Nanobody variants against a bacterial URI-domain endonuclease

The nanobody covers a surface of a bacterial URI-domain endonuclease where helices, strands and the C-terminal tail come together, mixing charged side chains with hydrophobic ones. Every statement about binding here comes from a calculation on a modelled complex, so neither structures nor outcomes are measured.

Target sequence: MDGEAAPREKRYWVYILRCADGTLYTGITNDVPRRLAAHNSGRGAKYTRGRGPVELVYREACGEKSAALRREAAVKRLSREEKLRLMGEVCQ

Starting nanobody: EVQLVESGGGVVQPGRSLRLSCAASGFLFRLYAMHWVRQAPGKGLEWIGNIDFEGTTNYNPSLKSLVTISRDDSTNTLYLQMNSLRAEDTAIYYCARQSPLADPDTGNLGAFDSWGKGTLVTVSS

Computed backbone of the complex, before any changes:
Amino acid sequence: MDGEAAPREKRYWVYILRCADGTLYTGITNDVPRRLAAHNSGRGAKYTRGRGPVELVYREACGEKSAALRREAAVKRLSREEKLRLMGEVCQ
Amino acid sequence: EVQLVESGGGVVQPGRSLRLSCAASGFLFRLYAMHWVRQAPGKGLEWIGNIDFEGTTNYNPSLKSLVTISRDDSTNTLYLQMNSLRAEDTAIYYCARQSPLADPDTGNLGAFDSWGKGTLVTVSS
Repeated sequence: MDGEAAPREKRYWVYILRCADGTLYTGITNDVPRRLAAHNSGRGAKYTRGRGPVELVYREACGEKSAALRREAAVKRLSREEKLRLMGEVCQ
Repeated sequence: EVQLVESGGGVVQPGRSLRLSCAASGFLFRLYAMHWVRQAPGKGLEWIGNIDFEGTTNYNPSLKSLVTISRDDSTNTLYLQMNSLRAEDTAIYYCARQSPLADPDTGNLGAFDSWGKGTLVTVSS
């Protein structure tokens, strides 16, 4: 039985933000609180500038940056409806 | 509602092969890592392995040569192929969904947010 959690080295997360206009933005980071603050201070991604304030509505652990990039690509290909379903499925 | 239903268990002779299925519903199956876990009579849970959303598998080293995990995202079905079965493989076999939000520090069993009811495999001559 594998009774140990994954190593605590630099872990990347895939996250989804809800922008003030209701649109959804997907990104990755190794520090979710810091990245959220950056988005809300206008130093975030080009897409979120002018659409603040943003709200973190989803995050998931991905491990290494390469795994997070692959996961981010998969999440970005989801329709809005699929993203909303994913968010609801995980937040029970 | 998330449902995981294992099937394919039963009585099988030593040395034979068996394929178990796990039918998933109520969630976007293709986006989740899925796991197989078993529990022999009177024993603790034993992790068998997993398969992620890209189809990459990881296995318990003690079982690696005996099992293969696969998934069919078009039918929302997870599979466990077991070969060269032995009496010690007698167990209830469970599939489980990995939580994307699981805290890495909660340990292996805390990583699963949904489990099936299991299917019994008995290896007996």

Numbering runs sequentially along each chain, not by an antibody scheme, and all mutations are in the binder. At the start, its CDR1 (F27, L28, R30, L31, Y32) lies mainly along the target helix carrying E82, R85, L86 and E89. CDR2 (F53, E54) meets target R70, R71 and A74, while CDR3 (P100, L101) reaches target V90 and the strand from R59 to A61. This design is the first incumbent, the running best from which each variant is made and against which it is judged.

R97→H, at the base of CDR3, is predicted to impair binding severely. The arginine only grazes target E89, yet the histidine variant has no reliable placement. So slight a contact does not explain the loss.

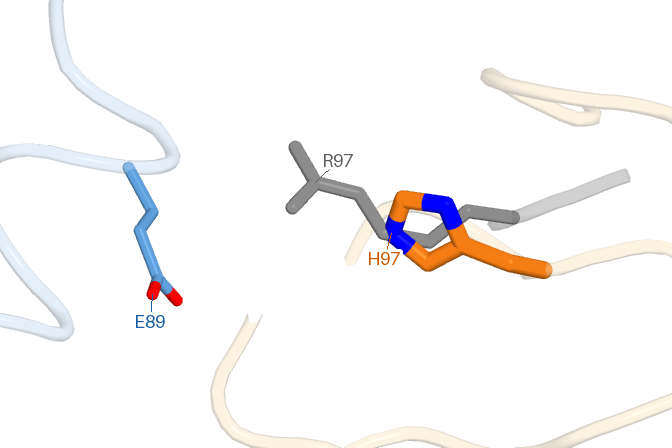
R97→H near target E89, with the old side chain gray, the new one orange and target residues blue. In every panel, a dashed line is a polar contact in that particular model; the discussion ignores those that don't recur across predictions.

With L31→I/P104→S, predicted binding is reduced. Binder L31 rests against target L78 and L86 and hydrogen-bonds through its backbone to R71, while P104 in CDR3 has no steady partner. The variant's pose is uncertain. A β-branched isoleucine may fit the hydrophobic patch less well, but either mutation could be responsible.

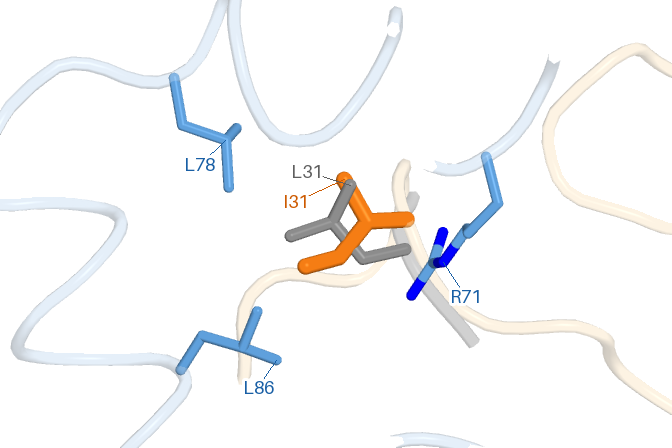
L31→I with target R71, L78 and L86.

F53→W/L101→I is predicted to improve binding and becomes the incumbent. In CDR2, tryptophan keeps the contacts with target R71 and A74 and adds R70. In CDR3, isoleucine keeps target V90 and trades R59 for Y58. The pose shifts, and binder P100 loses its backbone hydrogen bond with target A61. A broader ring plausibly suits the long arginine side chains, though the two mutations are not separated.

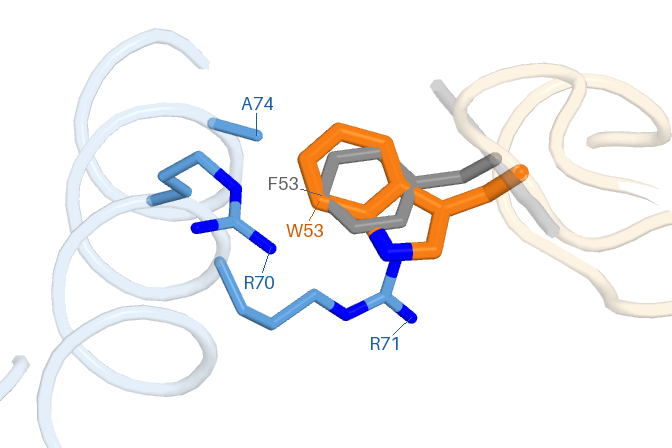
F53→W with target R70, R71 and A74.

W53→F/P104→S reduces predicted binding. The smaller ring gives up target R70, and serine loses the packing that binder P104 now makes with target R11 and A61. Either loss could matter, and the incumbent keeps both residues.

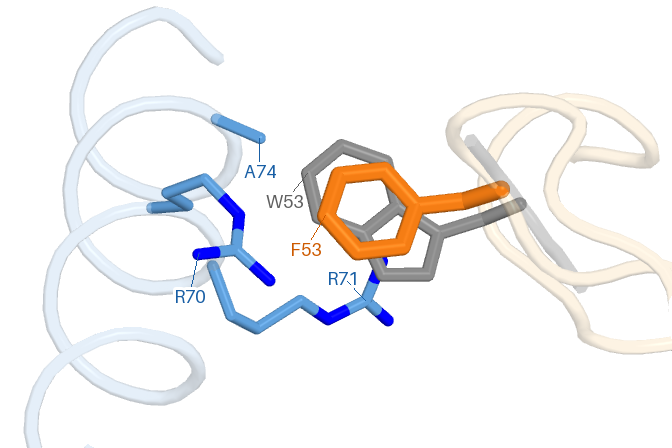
W53→F beside target R70, R71 and A74.

L28→Q in CDR1 greatly improves predicted binding and is carried forward. Leucine lies against target E82 and R85, with its backbone hydrogen-bonded to E89. Glutamine keeps that bond, packs against R85 and E89, and adds side-chain hydrogen bonds to E89 and the backbone of E82. An amide appears to suit this charged helix because it can both pack and bond. Elsewhere, binder P100 regains its bond with target A61, while binder Y32 and I101 lose their packing with target L86 and V90, respectively.

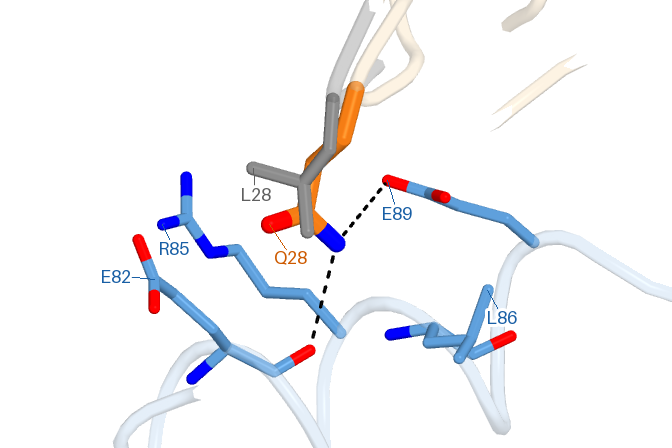
L28→Q with target E82, R85, L86 and E89.

Q28→H/R97→N is predicted to impair binding sharply, and no dependable pose emerges. It replaces both the glutamine bridging target E82 and E89 and the arginine that now hydrogen-bonds to the E89 backbone. Histidine may lack the geometry, or asparagine the reach.

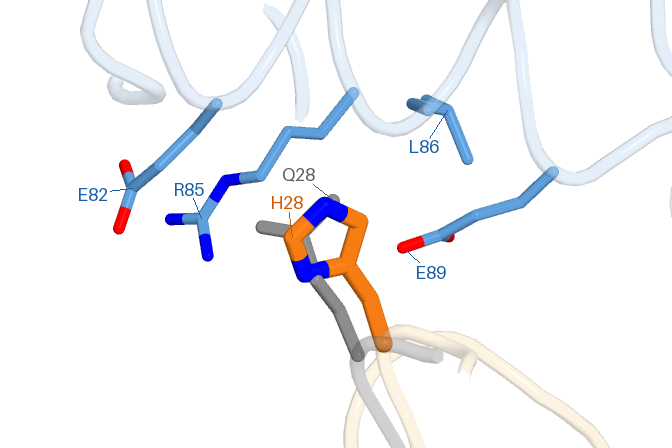
Q28→H laid onto the earlier design's pose, with target E82, R85, L86 and E89.

With Q28→L/W53→F, predicted binding falls steeply. Leucine cannot make glutamine's side-chain bonds to target E82 and E89, phenylalanine loses target R70, and the bond between binder P100 and target A61 goes again. Binder Y32, I101 and P104 regain packing with target L86, V90 and R11, respectively, which evidently does not compensate.

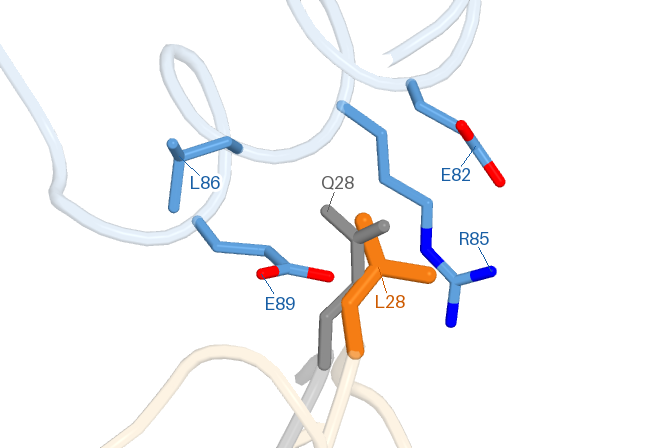
Q28→L beside target E82, R85, L86 and E89.

Q28→K greatly reduces predicted binding. Although target E82 and E89 are acidic, the lysine variant finds no convincing pose. This single mutation suggests that the site depends on the shape and hydrogen bonding of glutamine's amide, which a positive charge cannot replace. Nearby target R85 may also repel the lysine.

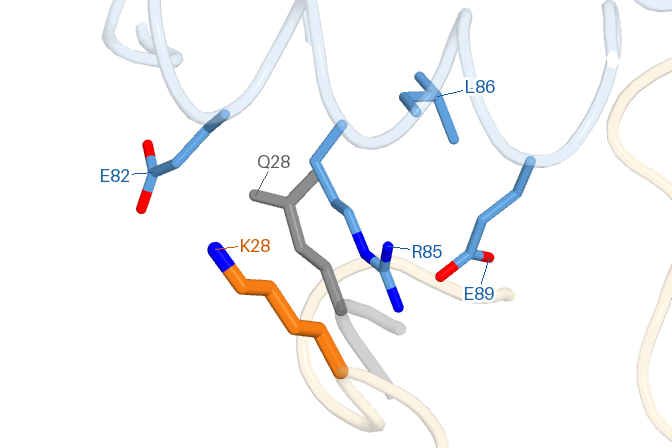
Q28→K among target E82, R85, L86 and E89.

For Y32→F/E54→K, predicted binding is much reduced, and the complex is poorly defined. Binder Y32 packs against target E89 and V90 and hydrogen-bonds to E89, a bond that phenylalanine has no hydroxyl to make. Binder E54 forms a salt bridge with target R70, where lysine would bring like charges together. Both are plausible costs.

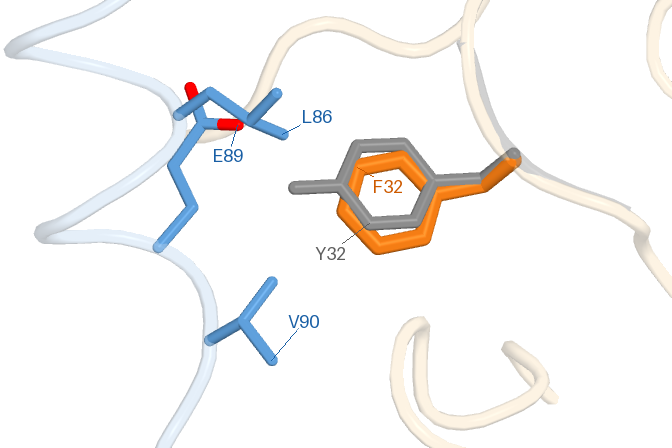
Y32→F laid onto the earlier design's pose, with target L86, E89 and V90.

E54→R/D103→S is predicted to impair binding heavily. It removes the acids of two salt bridges, from E54 in CDR2 to target R70 and from D103 in CDR3 to target R11, and leaves no trustworthy pose. Both positive residues tried at binder position 54 fare badly, consistent with repulsion, but neither is tested alone.

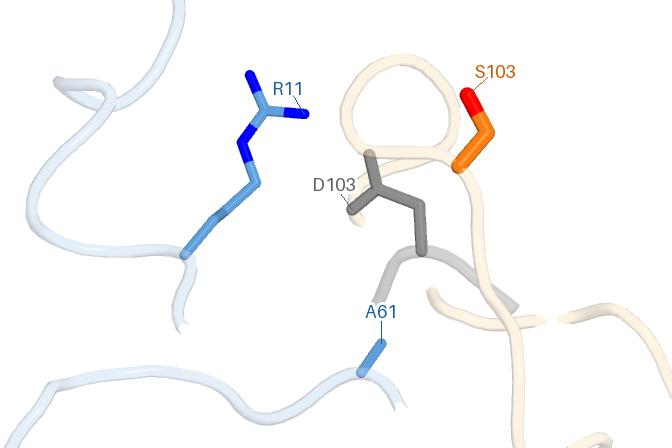
D103→S laid onto the earlier design's pose, with target R11 and A61.

R97→K brings a large reduction in predicted binding. The arginine hydrogen-bonds to the backbone of target E89, and with lysine the binder cannot be placed reliably. Since the charge is conserved, arginine's reach or its flat guanidinium group probably matters.

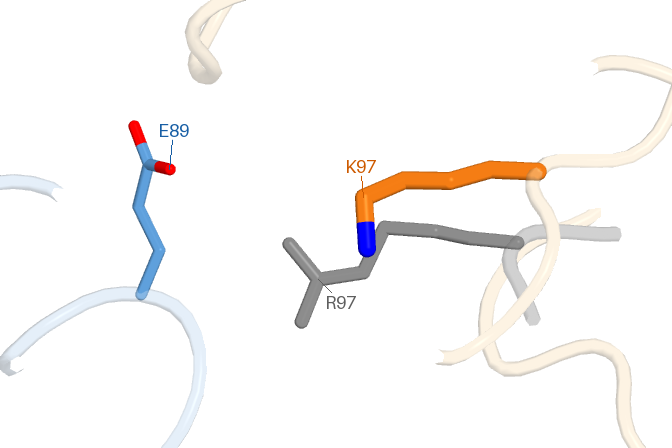
R97→K near target E89.

F27→V/I101→N leaves predicted binding far weaker and the pose unresolved. F27 in CDR1 leans on target E89, and I101 in CDR3 now sits against target Q92. Valine offers less surface and asparagine is polar, so poorer packing at either position could account for the result.

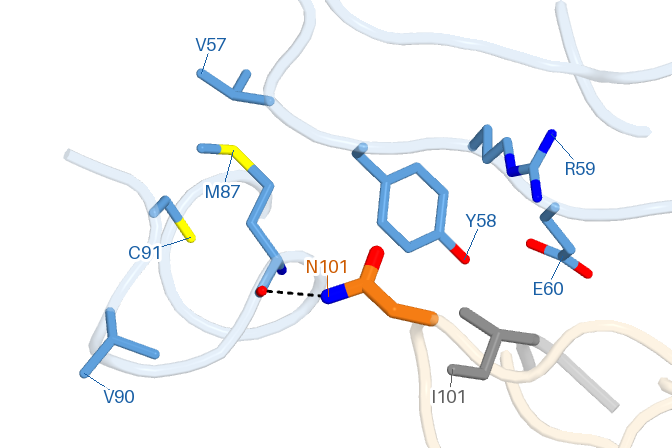
I101→N with target V57, Y58, R59, E60, M87, V90 and C91.

R97→H, made this time on the current incumbent, is predicted to impair binding greatly. No clear pose results, and histidine is probably too short to reach the backbone of target E89. Because the same mutation also hurts the starting design, which lacks that bond, arginine may additionally support the shape of CDR3.

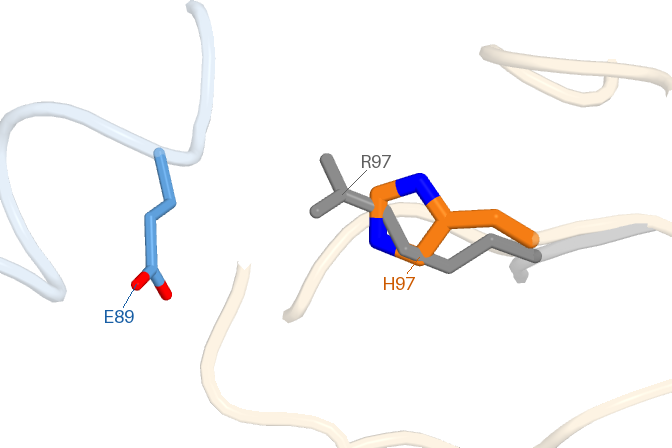
R97→H laid onto the earlier design's pose, with target E89.

With F27→Y/P104→I, predicted binding is reduced. Tyrosine lies against target E89 as phenylalanine does, with no new bond from its hydroxyl. Isoleucine loses proline's contact with target A61, and neighbouring binder D105 loses its salt bridge to target R11. The lost contacts point to CDR3, where proline may restrain the loop, although a cost from tyrosine is not excluded.

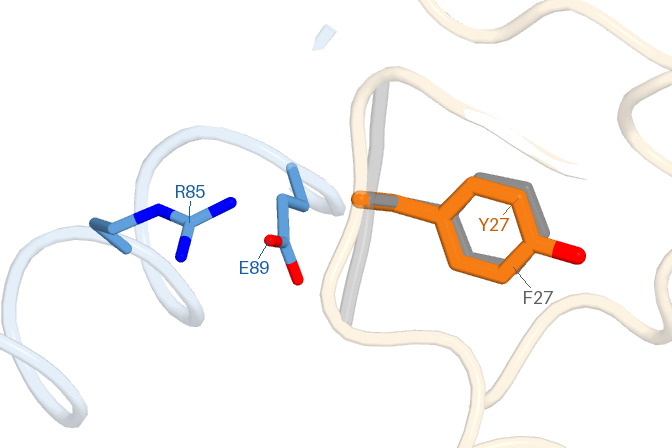
F27→Y with target R85 and E89.

W53→D/P100→M is predicted to impair binding severely, and the binder has no settled position. Aspartate could in principle pair with target R70 or R71, but it gives up the broad ring that covers them and A74. Binder P100 fits against target E60 and V90 and shares a backbone hydrogen bond with A61, an arrangement that a flexible methionine may not hold. The loss could come from either loop or both.

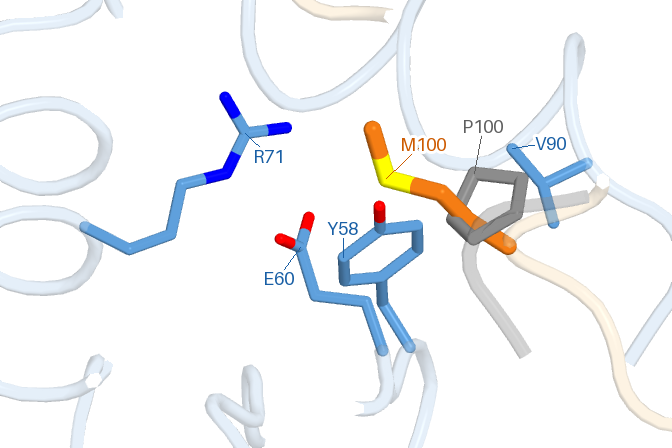
P100→M laid onto the earlier design's pose, with target Y58, E60, R71 and V90.

A102→Y/D103→Y improves predicted binding, and this CDR3 pair joins the incumbent. Binder position 102 only brushes target A61, before and after. At binder position 103, the salt bridge to target R11 gives way to packing against strand residues C62 and G63, and binder D105 also loses its bridge to R11. A flat ring may sit well over the backbone exposed at glycine, but the gain cannot be assigned to one tyrosine.

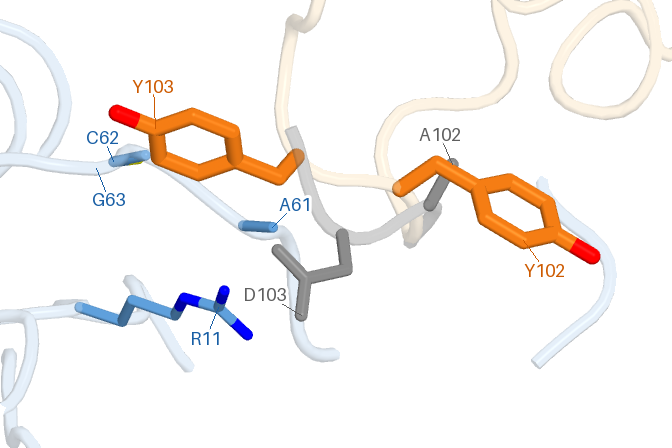
A102→Y and D103→Y with target R11, A61, C62 and G63.

After Y102→F, predicted binding is greatly reduced, so the incumbent keeps its tyrosine. Only a hydroxyl is removed, and both rings make no more than glancing contact with target A61. The contacts do not explain this result.

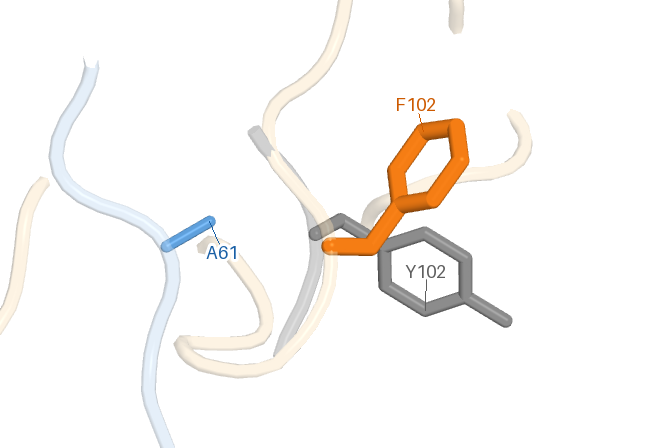
Y102→F near target A61.

The best design overall is the starting nanobody with L28→Q/F53→W/L101→I/A102→Y/D103→Y. Its predicted binding is greatly improved over the start, and its interface is modelled with confidence.

Final nanobody: EVQLVESGGGVVQPGRSLRLSCAASGFQFRLYAMHWVRQAPGKGLEWIGNIDWEGTTNYNPSLKSLVTISRDDSTNTLYLQMNSLRAEDTAIYYCARQSPIYYPDTGNLGAFDSWGKGTLVTVSS

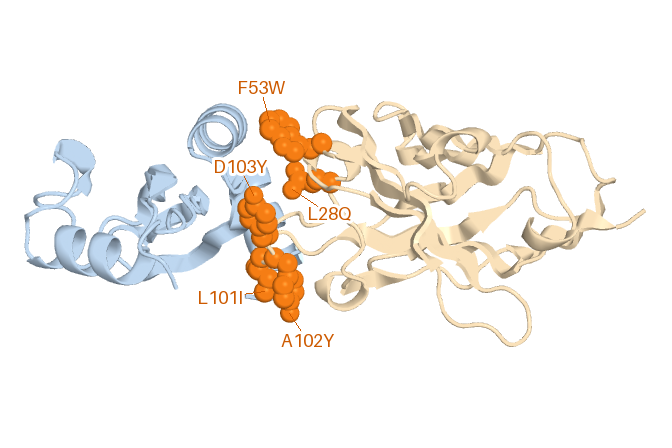
The whole final complex, with the target pale blue, the binder pale orange and the side chains that differ from the start as orange spheres.

The predictions favor a binder that surrounds target E89, here with packing from F27 and hydrogen bonds from Q28, Y32 and R97. The clearest preferences, supported by single mutations, are for glutamine over leucine or lysine at binder position 28, arginine over lysine or histidine at 97, and tyrosine over phenylalanine at 102. In the rest of CDR1, basic R30 pairs with target E82 and hydrophobic L31 rests on target L78.

The remaining preferences come from paired mutations and are less certain. CDR2 does best with a broad aromatic at 53 and an acid at 54, facing the target's R70 helix. CDR3 does best with proline at 100 against the target strand, a hydrophobic side chain at 101, tyrosine at 103 over target C62 and G63, and proline at 104. The predictions discourage a positive charge opposite target R70, smaller side chains at binder positions 27 and 53, and even conservative-looking swaps such as L31→I or Y32→F.